# Sequence variants of a minibinder against an Ignavibacteriota nucleotidyl transferase domain protein

The target is a polymerase nucleotidyl transferase domain-containing protein from Ignavibacteriota, possibly represented here by a single domain. Its binding site is a largely helical surface of hydrophobic and basic side chains, bordered by loops that carry aspartates.

Target sequence: MYSKENVETIIRSFLEAIQNEIHVDGVYLFGSYAKGTPSKYSDIDLAIVSRDFEGIRFFDRKRLIKYIVKVNTDIQLHPFKTDYFTTDDPFVEEIIRTGIRFN

Starting binder, 74 residues: MTVVELARKFVAAETLEELRDVVREYFGVSKEVDVEVEEYLGKDLYIKFIIRLNGRVVAIYKVPIEESGYPYNR

In silico complex, binder last:
Amino acid sequence: MYSKENVETIIRSFLEAIQNEIHVDGVYLFGSYAKGTPSKYSDIDLAIVSRDFEGIRFFDRKRLIKYIVKVNTDIQLHPFKTDYFTTDDPFVEEIIRTGIRFN
Amino acid sequence: MTVVELARKFVAAETLEELRDVVREYFGVSKEVDVEVEEYLGKDLYIKFIIRLNGRVVAIYKVPIEESGYPYNR
């Protein structure tokens, strides 16, 4: 289980690792770490919004998996193509409403 | 084909239809069957693949990342 400071360090390391791969339009921490209720086995749920994503979760995750392995495998990446990141999607609405934005 | 070979084909796929066709071939189903593949990197360096056909989960496979063909330690 990570402290709040450690989670922030992990996120910033990940953003630095991917900065030359994609243009990041938005970054949100959500889930149990954002709510302050993490367990020992909780993932770091991280939404990355980018115009450079294809909008297909499988391929958008595949593109960045090497950076997750390099930085921290507790990161659970949730990629969103910028055009699809709208509050019409209840999942996106929850992320924006309850998450912590990092950029 | 084996689960490891299936995982390597997932990693090699370059389009959504290639990915779907790999799954359709593996399960012996027609092009009309809707296919979803979700992957998840586990904490012990494995890839979990969740396969849905027509919205129903039909398989959950776990493959060590080093056997999957993902570049994770180069």

Initially, binder Leu19, Val37 and Phe49 gather around target Phe58, binder Leu41 and Tyr70 meet target Ile65, and binder Lys43 forms salt bridges with target Asp43 and Asp74. Each step mutates the best design so far and is compared with it. All structures and binding effects are computed estimates that await experimental testing.

## Phe10→Thr

Phe10→Thr is predicted to be deleterious. In the binder's first helix, Phe10 only grazes target Phe58 and Lys62, yet the threonine variant cannot be placed reliably on the target. A small, β-branched residue may support the helix and its packing less well.

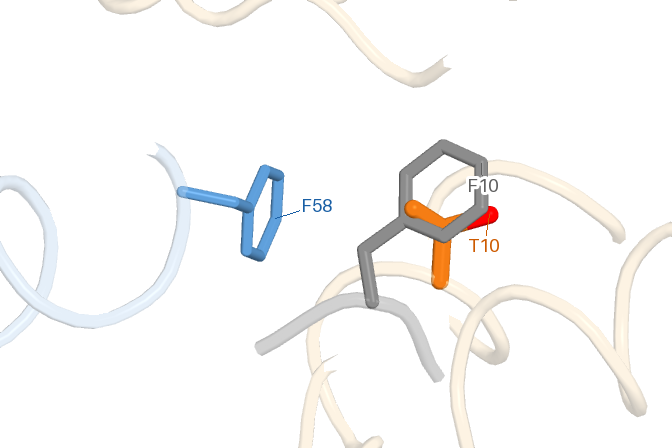
Phe10→Thr overlaid on the earlier pose near target Phe58, with the old side chain gray, the new one orange and target residues blue. The close-ups each come from a single predicted structure, whose polar contacts are dashed; the text counts only contacts that most of the models share.

## Leu16→Phe

With Leu16→Phe, the design is less likely to bind, by the model. Leucine in the second helix rests against target Ile56, whereas phenylalanine yields no dependable binding geometry. The rigid ring may fit this spot poorly.

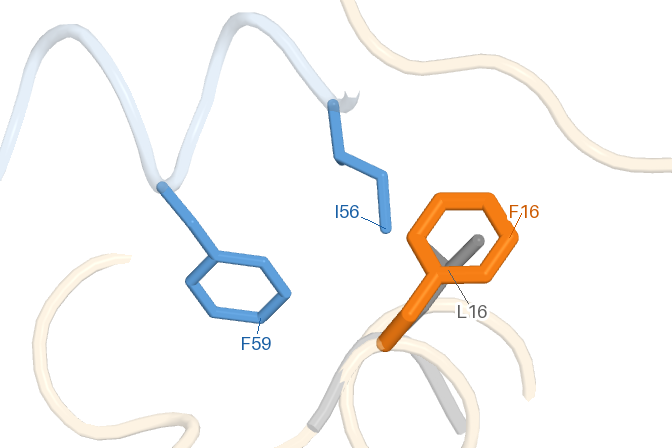
Leu16→Phe with target Ile56 and Phe59.

## Ile47→Val

Predicted affinity is lower for Ile47→Val. Isoleucine on the second strand just reaches target Ile65, and the valine variant has no well-defined placement. Removing a carbon probably loosens already marginal packing.

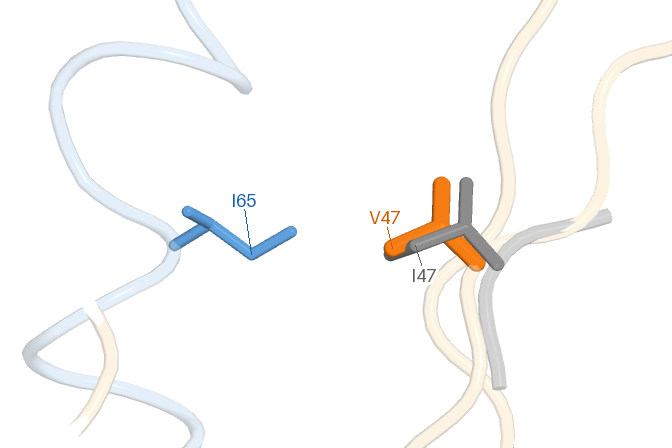
Ile47→Val beside target Ile65.

## Arg74→Gln

Arg74→Gln is far superior by the score and is carried forward. The binder's C-terminal arginine has no persistent target contact, while glutamine lightly touches target Lys66. Removing a positive charge near that lysine plausibly relieves repulsion. Elsewhere, binder Leu45 gains packing against target Val69, although binder Glu39 loses its backbone hydrogen bond to target Arg61 and binder Lys43 leaves target Tyr41.

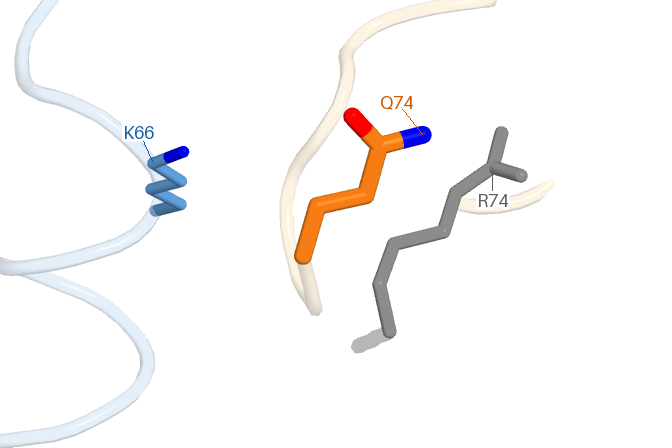
Arg74→Gln near target Lys66, with the old binder overlaid on the new pose.

## Glu39→Leu

Glu39→Leu, on the first strand, is predicted to be beneficial and joins Gln74 in the best design so far. Glutamate lies against target Phe58 and Arg61, forming a salt bridge with the latter. Leucine gives up that bridge and contacts target Phe58, Lys62 and Ile65, suggesting that nonpolar coverage is worth more here than the charge pair.

Binder Phe10 and Lys43 also gain backbone hydrogen bonds to target Lys62 and Thr73, respectively, and binder Tyr40 shifts its packing from target Gln76 to Arg61.

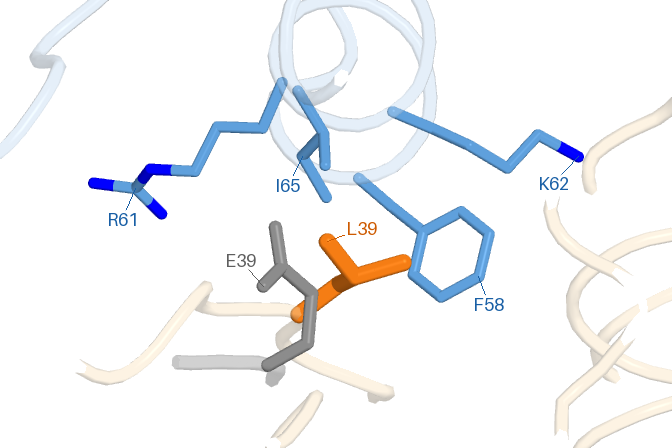
Glu39→Leu among target Phe58, Arg61, Lys62 and Ile65.

## Val11→Leu

Val11→Leu is predicted to be neutral and is not retained. This first-helix position keeps its backbone hydrogen bond to target Lys62 and adds packing against it. However, binder Phe10 and Ala13 lose their backbone bonds to the same lysine, which may cancel the gain.

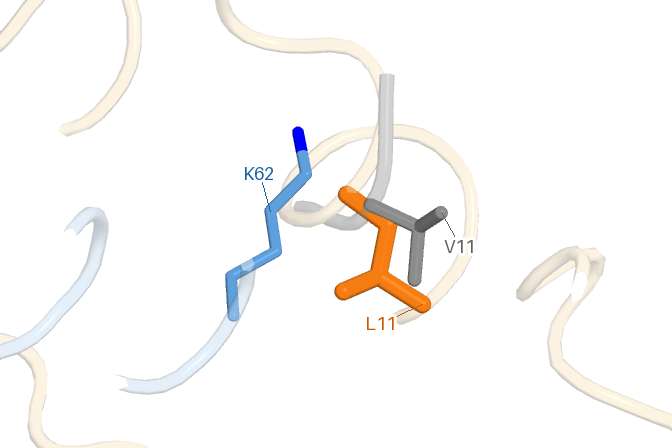
Val11→Leu beside target Lys62.

## Glu38→Asn

Predicted affinity is essentially unchanged by Glu38→Asn, so glutamate stays. On the first strand, glutamate skims target Phe58, and asparagine skims both Phe58 and Arg61. Neither side chain appears to contribute much to the interface.

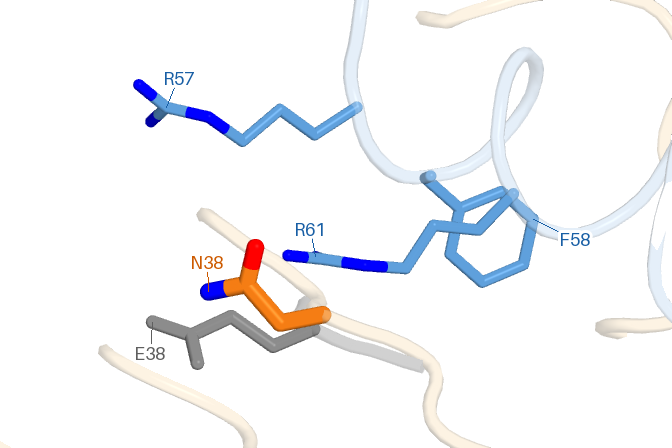
Glu38→Asn with target Arg57, Phe58 and Arg61.

## Leu19→Met

Leu19→Met is inferior by the score. In the best design so far, this second-helix leucine contacts both target Phe58 and Phe59, while methionine keeps only Phe58. The branched side chain seems to fit the pair of rings better than a flexible, linear one.

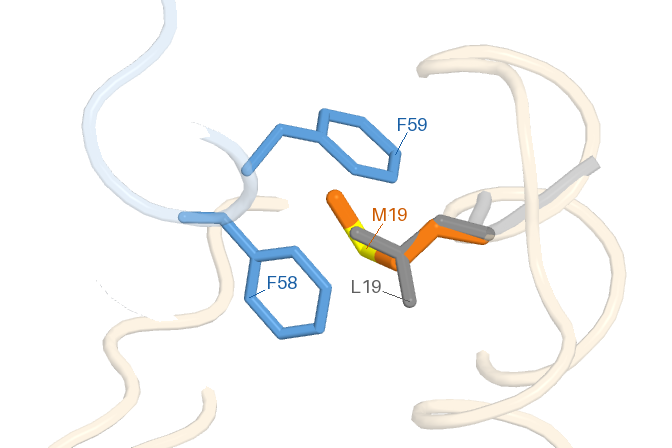
Leu19→Met with target Phe58 and Phe59.

## Val4→Lys

The Val4→Lys variant is about as likely to bind, by the model, and is set aside. Neither residue makes lasting contact with the target from this first-helix position, which probably explains why the added charge is tolerated.

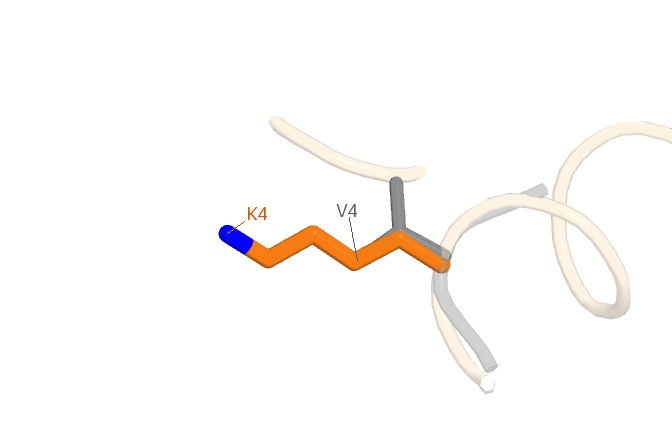
Val4→Lys, with no target residue close enough to draw.

## Ala12→Gly

Ala12→Gly is comparable by the score, and alanine remains. Glycine removes a faint contact between the first helix and target Lys62, and binder Phe10 loses its backbone hydrogen bond to that residue. Both interactions appear dispensable in this setting.

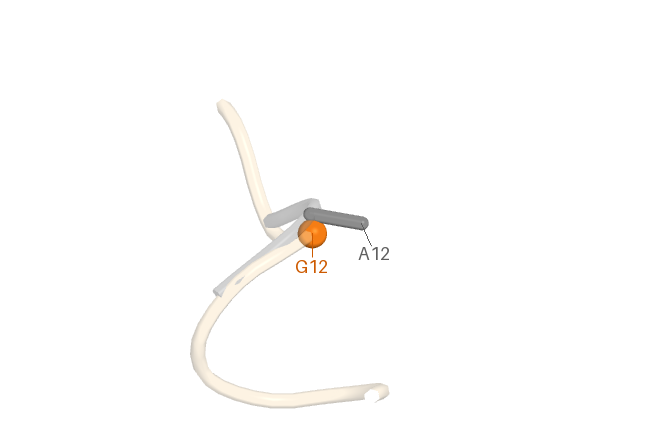
Ala12→Gly, with no target residue in drawing range.

## Phe49→Trp

Phe49→Trp is predicted to be strongly deleterious. Both rings reach target Phe58 from the second strand, while binder Phe10 loses its backbone bond to target Lys62. That loss is tolerated with Ala12→Gly, so it hardly explains the result. The larger indole may instead crowd its neighbours.

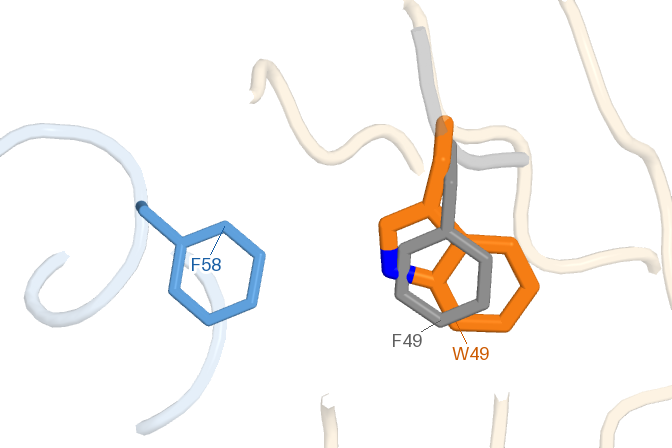
Phe49→Trp against target Phe58.

## Ala7→Leu

Ala7→Leu gives lower predicted affinity. Neither side chain engages the target steadily, so interface contacts offer no explanation. Extra bulk on the first helix could disturb the binder's own packing.

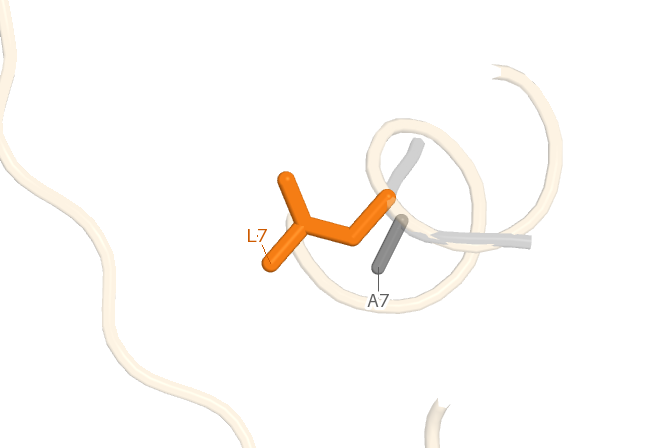
Ala7→Leu, with no target residue near enough to show.

## Tyr70→Trp

By the model, Tyr70→Trp makes binding less likely. This loop tyrosine lies against target Lys62, Ile65 and Lys66 and hydrogen-bonds to the backbone of both lysines. Tryptophan retains only the packing with Lys62 and Ile65, which suggests that the tyrosine hydroxyl helps anchor the loop.

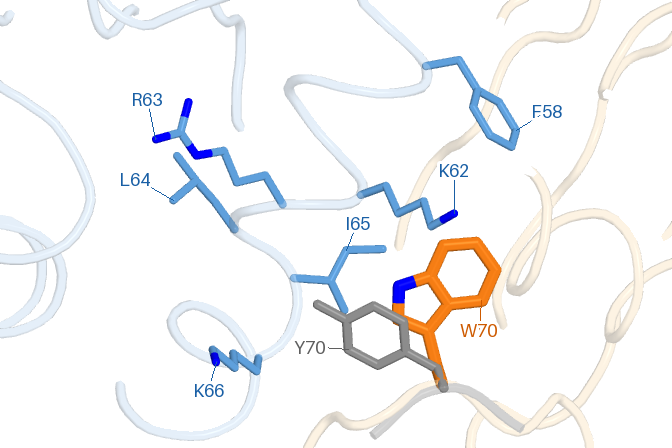
Tyr70→Trp with target Phe58 and Lys62 through Lys66.

## Leu16→Met

The predicted effect of Leu16→Met is neutral, and leucine is kept. Methionine preserves the contact with target Ile56 and extends to Phe59, without evident benefit. Taken with the phenylalanine variant, this suggests that the position accepts a nonpolar chain more readily than a ring.

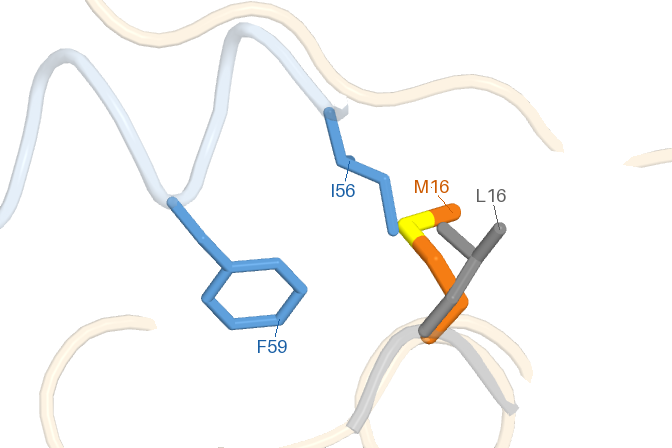
Leu16→Met with target Ile56 and Phe59.

## Leu19→Tyr

Leu19→Tyr is predicted to be deleterious. Tyrosine still contacts target Phe58 and Phe59, but binder Phe49 parts from Phe58, and binder Lys43 loses its backbone bond to target Thr73. Binder Tyr40 regains contact with target Gln76. The larger ring may therefore shift the interface away from its preferred fit.

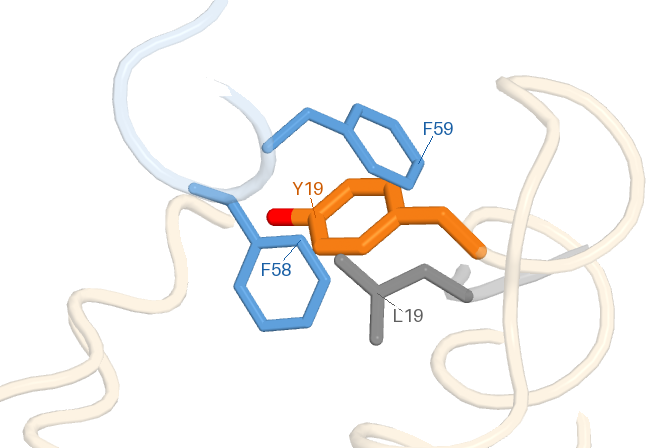
Leu19→Tyr beside target Phe58 and Phe59.

## Ala12→Tyr

Ala12→Tyr leaves predicted affinity about level and is not adopted. Like alanine, tyrosine only brushes target Lys62. Tolerance of both glycine and tyrosine suggests that this position lies outside the tightly packed interface.

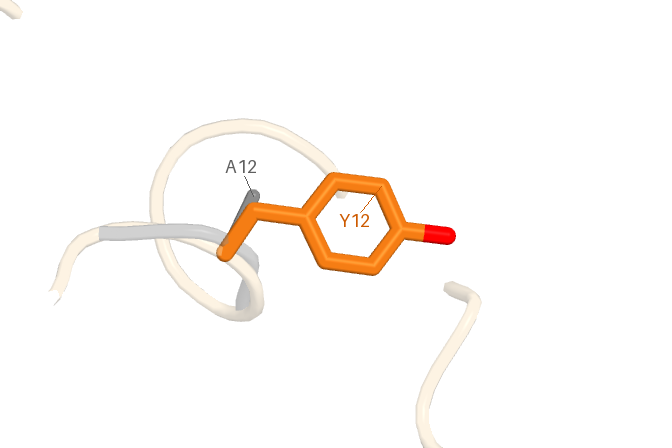
Ala12→Tyr, with no target residue close enough to draw.

## Leu19→Gly

Predicted affinity is much lower with Leu19→Gly. The side chain that meets target Phe58 and Phe59 disappears, and no reliable complex emerges. Glycine probably leaves a cavity and may also destabilize the second helix.

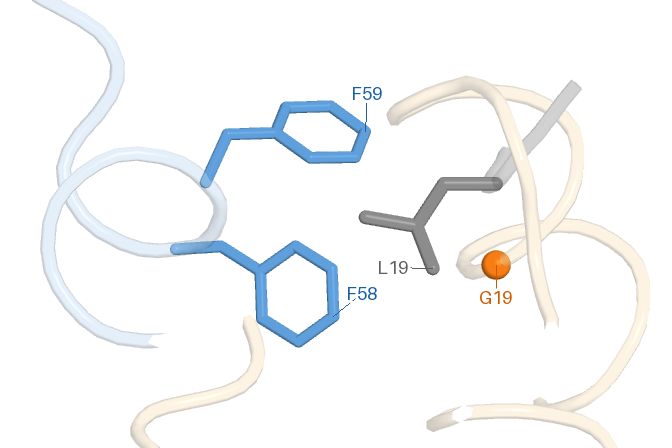
Leu19→Gly with target Phe58 and Phe59.

## Tyr40→Asp

By the score, Tyr40→Asp is far inferior. This first-strand tyrosine leans on target Arg61, whereas the aspartate variant has no trustworthy bound arrangement. Although aspartate could in principle pair with arginine, its short side chain apparently cannot replace the broad aromatic surface. Repulsion from target Asp43 may also contribute.

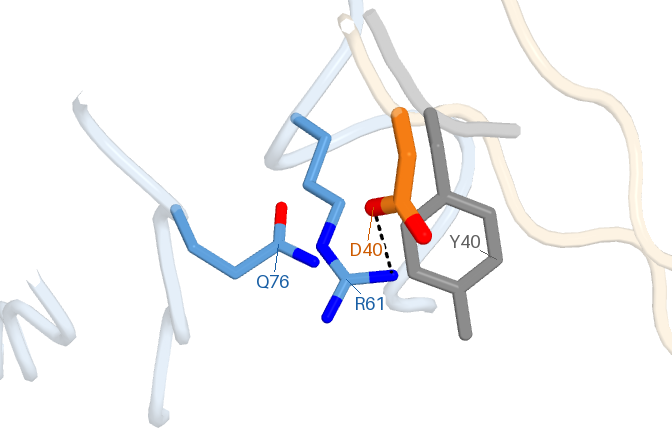
Tyr40→Asp with target Arg61 and Gln76.

## Ile47→Leu

Ile47→Leu is predicted to be beneficial and is retained. In the best design so far, isoleucine has no consistent target contact, while leucine settles against target Ile65. The two are isomers, so the gain probably comes from moving the branch outward toward the target. The decline with shorter valine fits this reading.

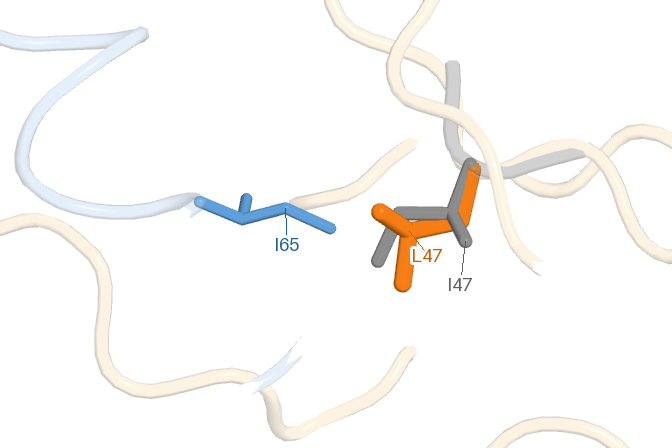
Ile47→Leu beside target Ile65.

## Arg74→Gln + Glu39→Leu + Ile47→Leu

The best design overall combines these three mutations. Its predicted affinity is far higher than that of the starting binder, and its interface is modelled with confidence.

Final sequence: MTVVELARKFVAAETLEELRDVVREYFGVSKEVDVEVELYLGKDLYLKFIIRLNGRVVAIYKVPIEESGYPYNQ

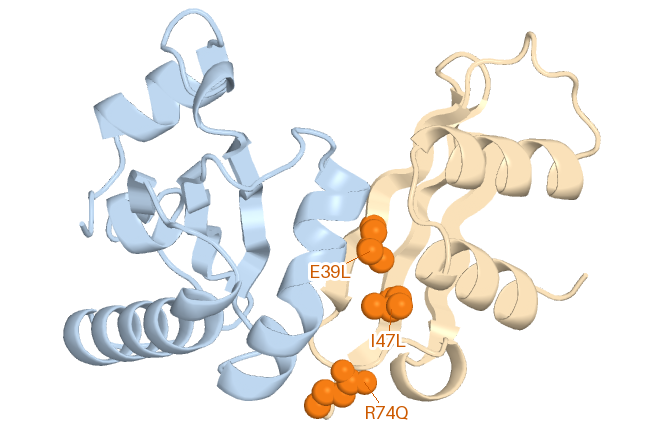
The final complex, with the target pale blue, the binder pale orange and the side chains of Leu39, Leu47 and Gln74 as orange spheres.

The predictions favor closely fitted hydrophobic coverage of the target's helical face. Binder Leu19, Val37, Leu39 and Phe49 surround target Phe58, with binder Leu16 on nearby Ile56. Binder leucines 39, 41, 45 and 47 together cover target Ile65, Ile68 and Val69. Shape appears to matter as well as hydrophobicity, since leucine is preferred over every alternative tried at positions 19 and 47.

Around this patch, the predictions favor tyrosine at binder position 40, against target Arg61, and at position 70, where it bonds to the target backbone. Neutral glutamine is preferred to arginine at binder position 74. The modelled interface also includes salt bridges from binder Lys43 to target Asp43 and Asp74, and backbone hydrogen bonds from binder residues 10, 11 and 13 to target Lys62.

By the model, the binder changes to avoid are added bulk at positions 7, 49 and 70, aromatic rings at 16 and 19, and smaller side chains at 10, 19, 40 and 47. Positions 4, 11, 12 and 38 tolerate the mutations tried but offer no predicted gain.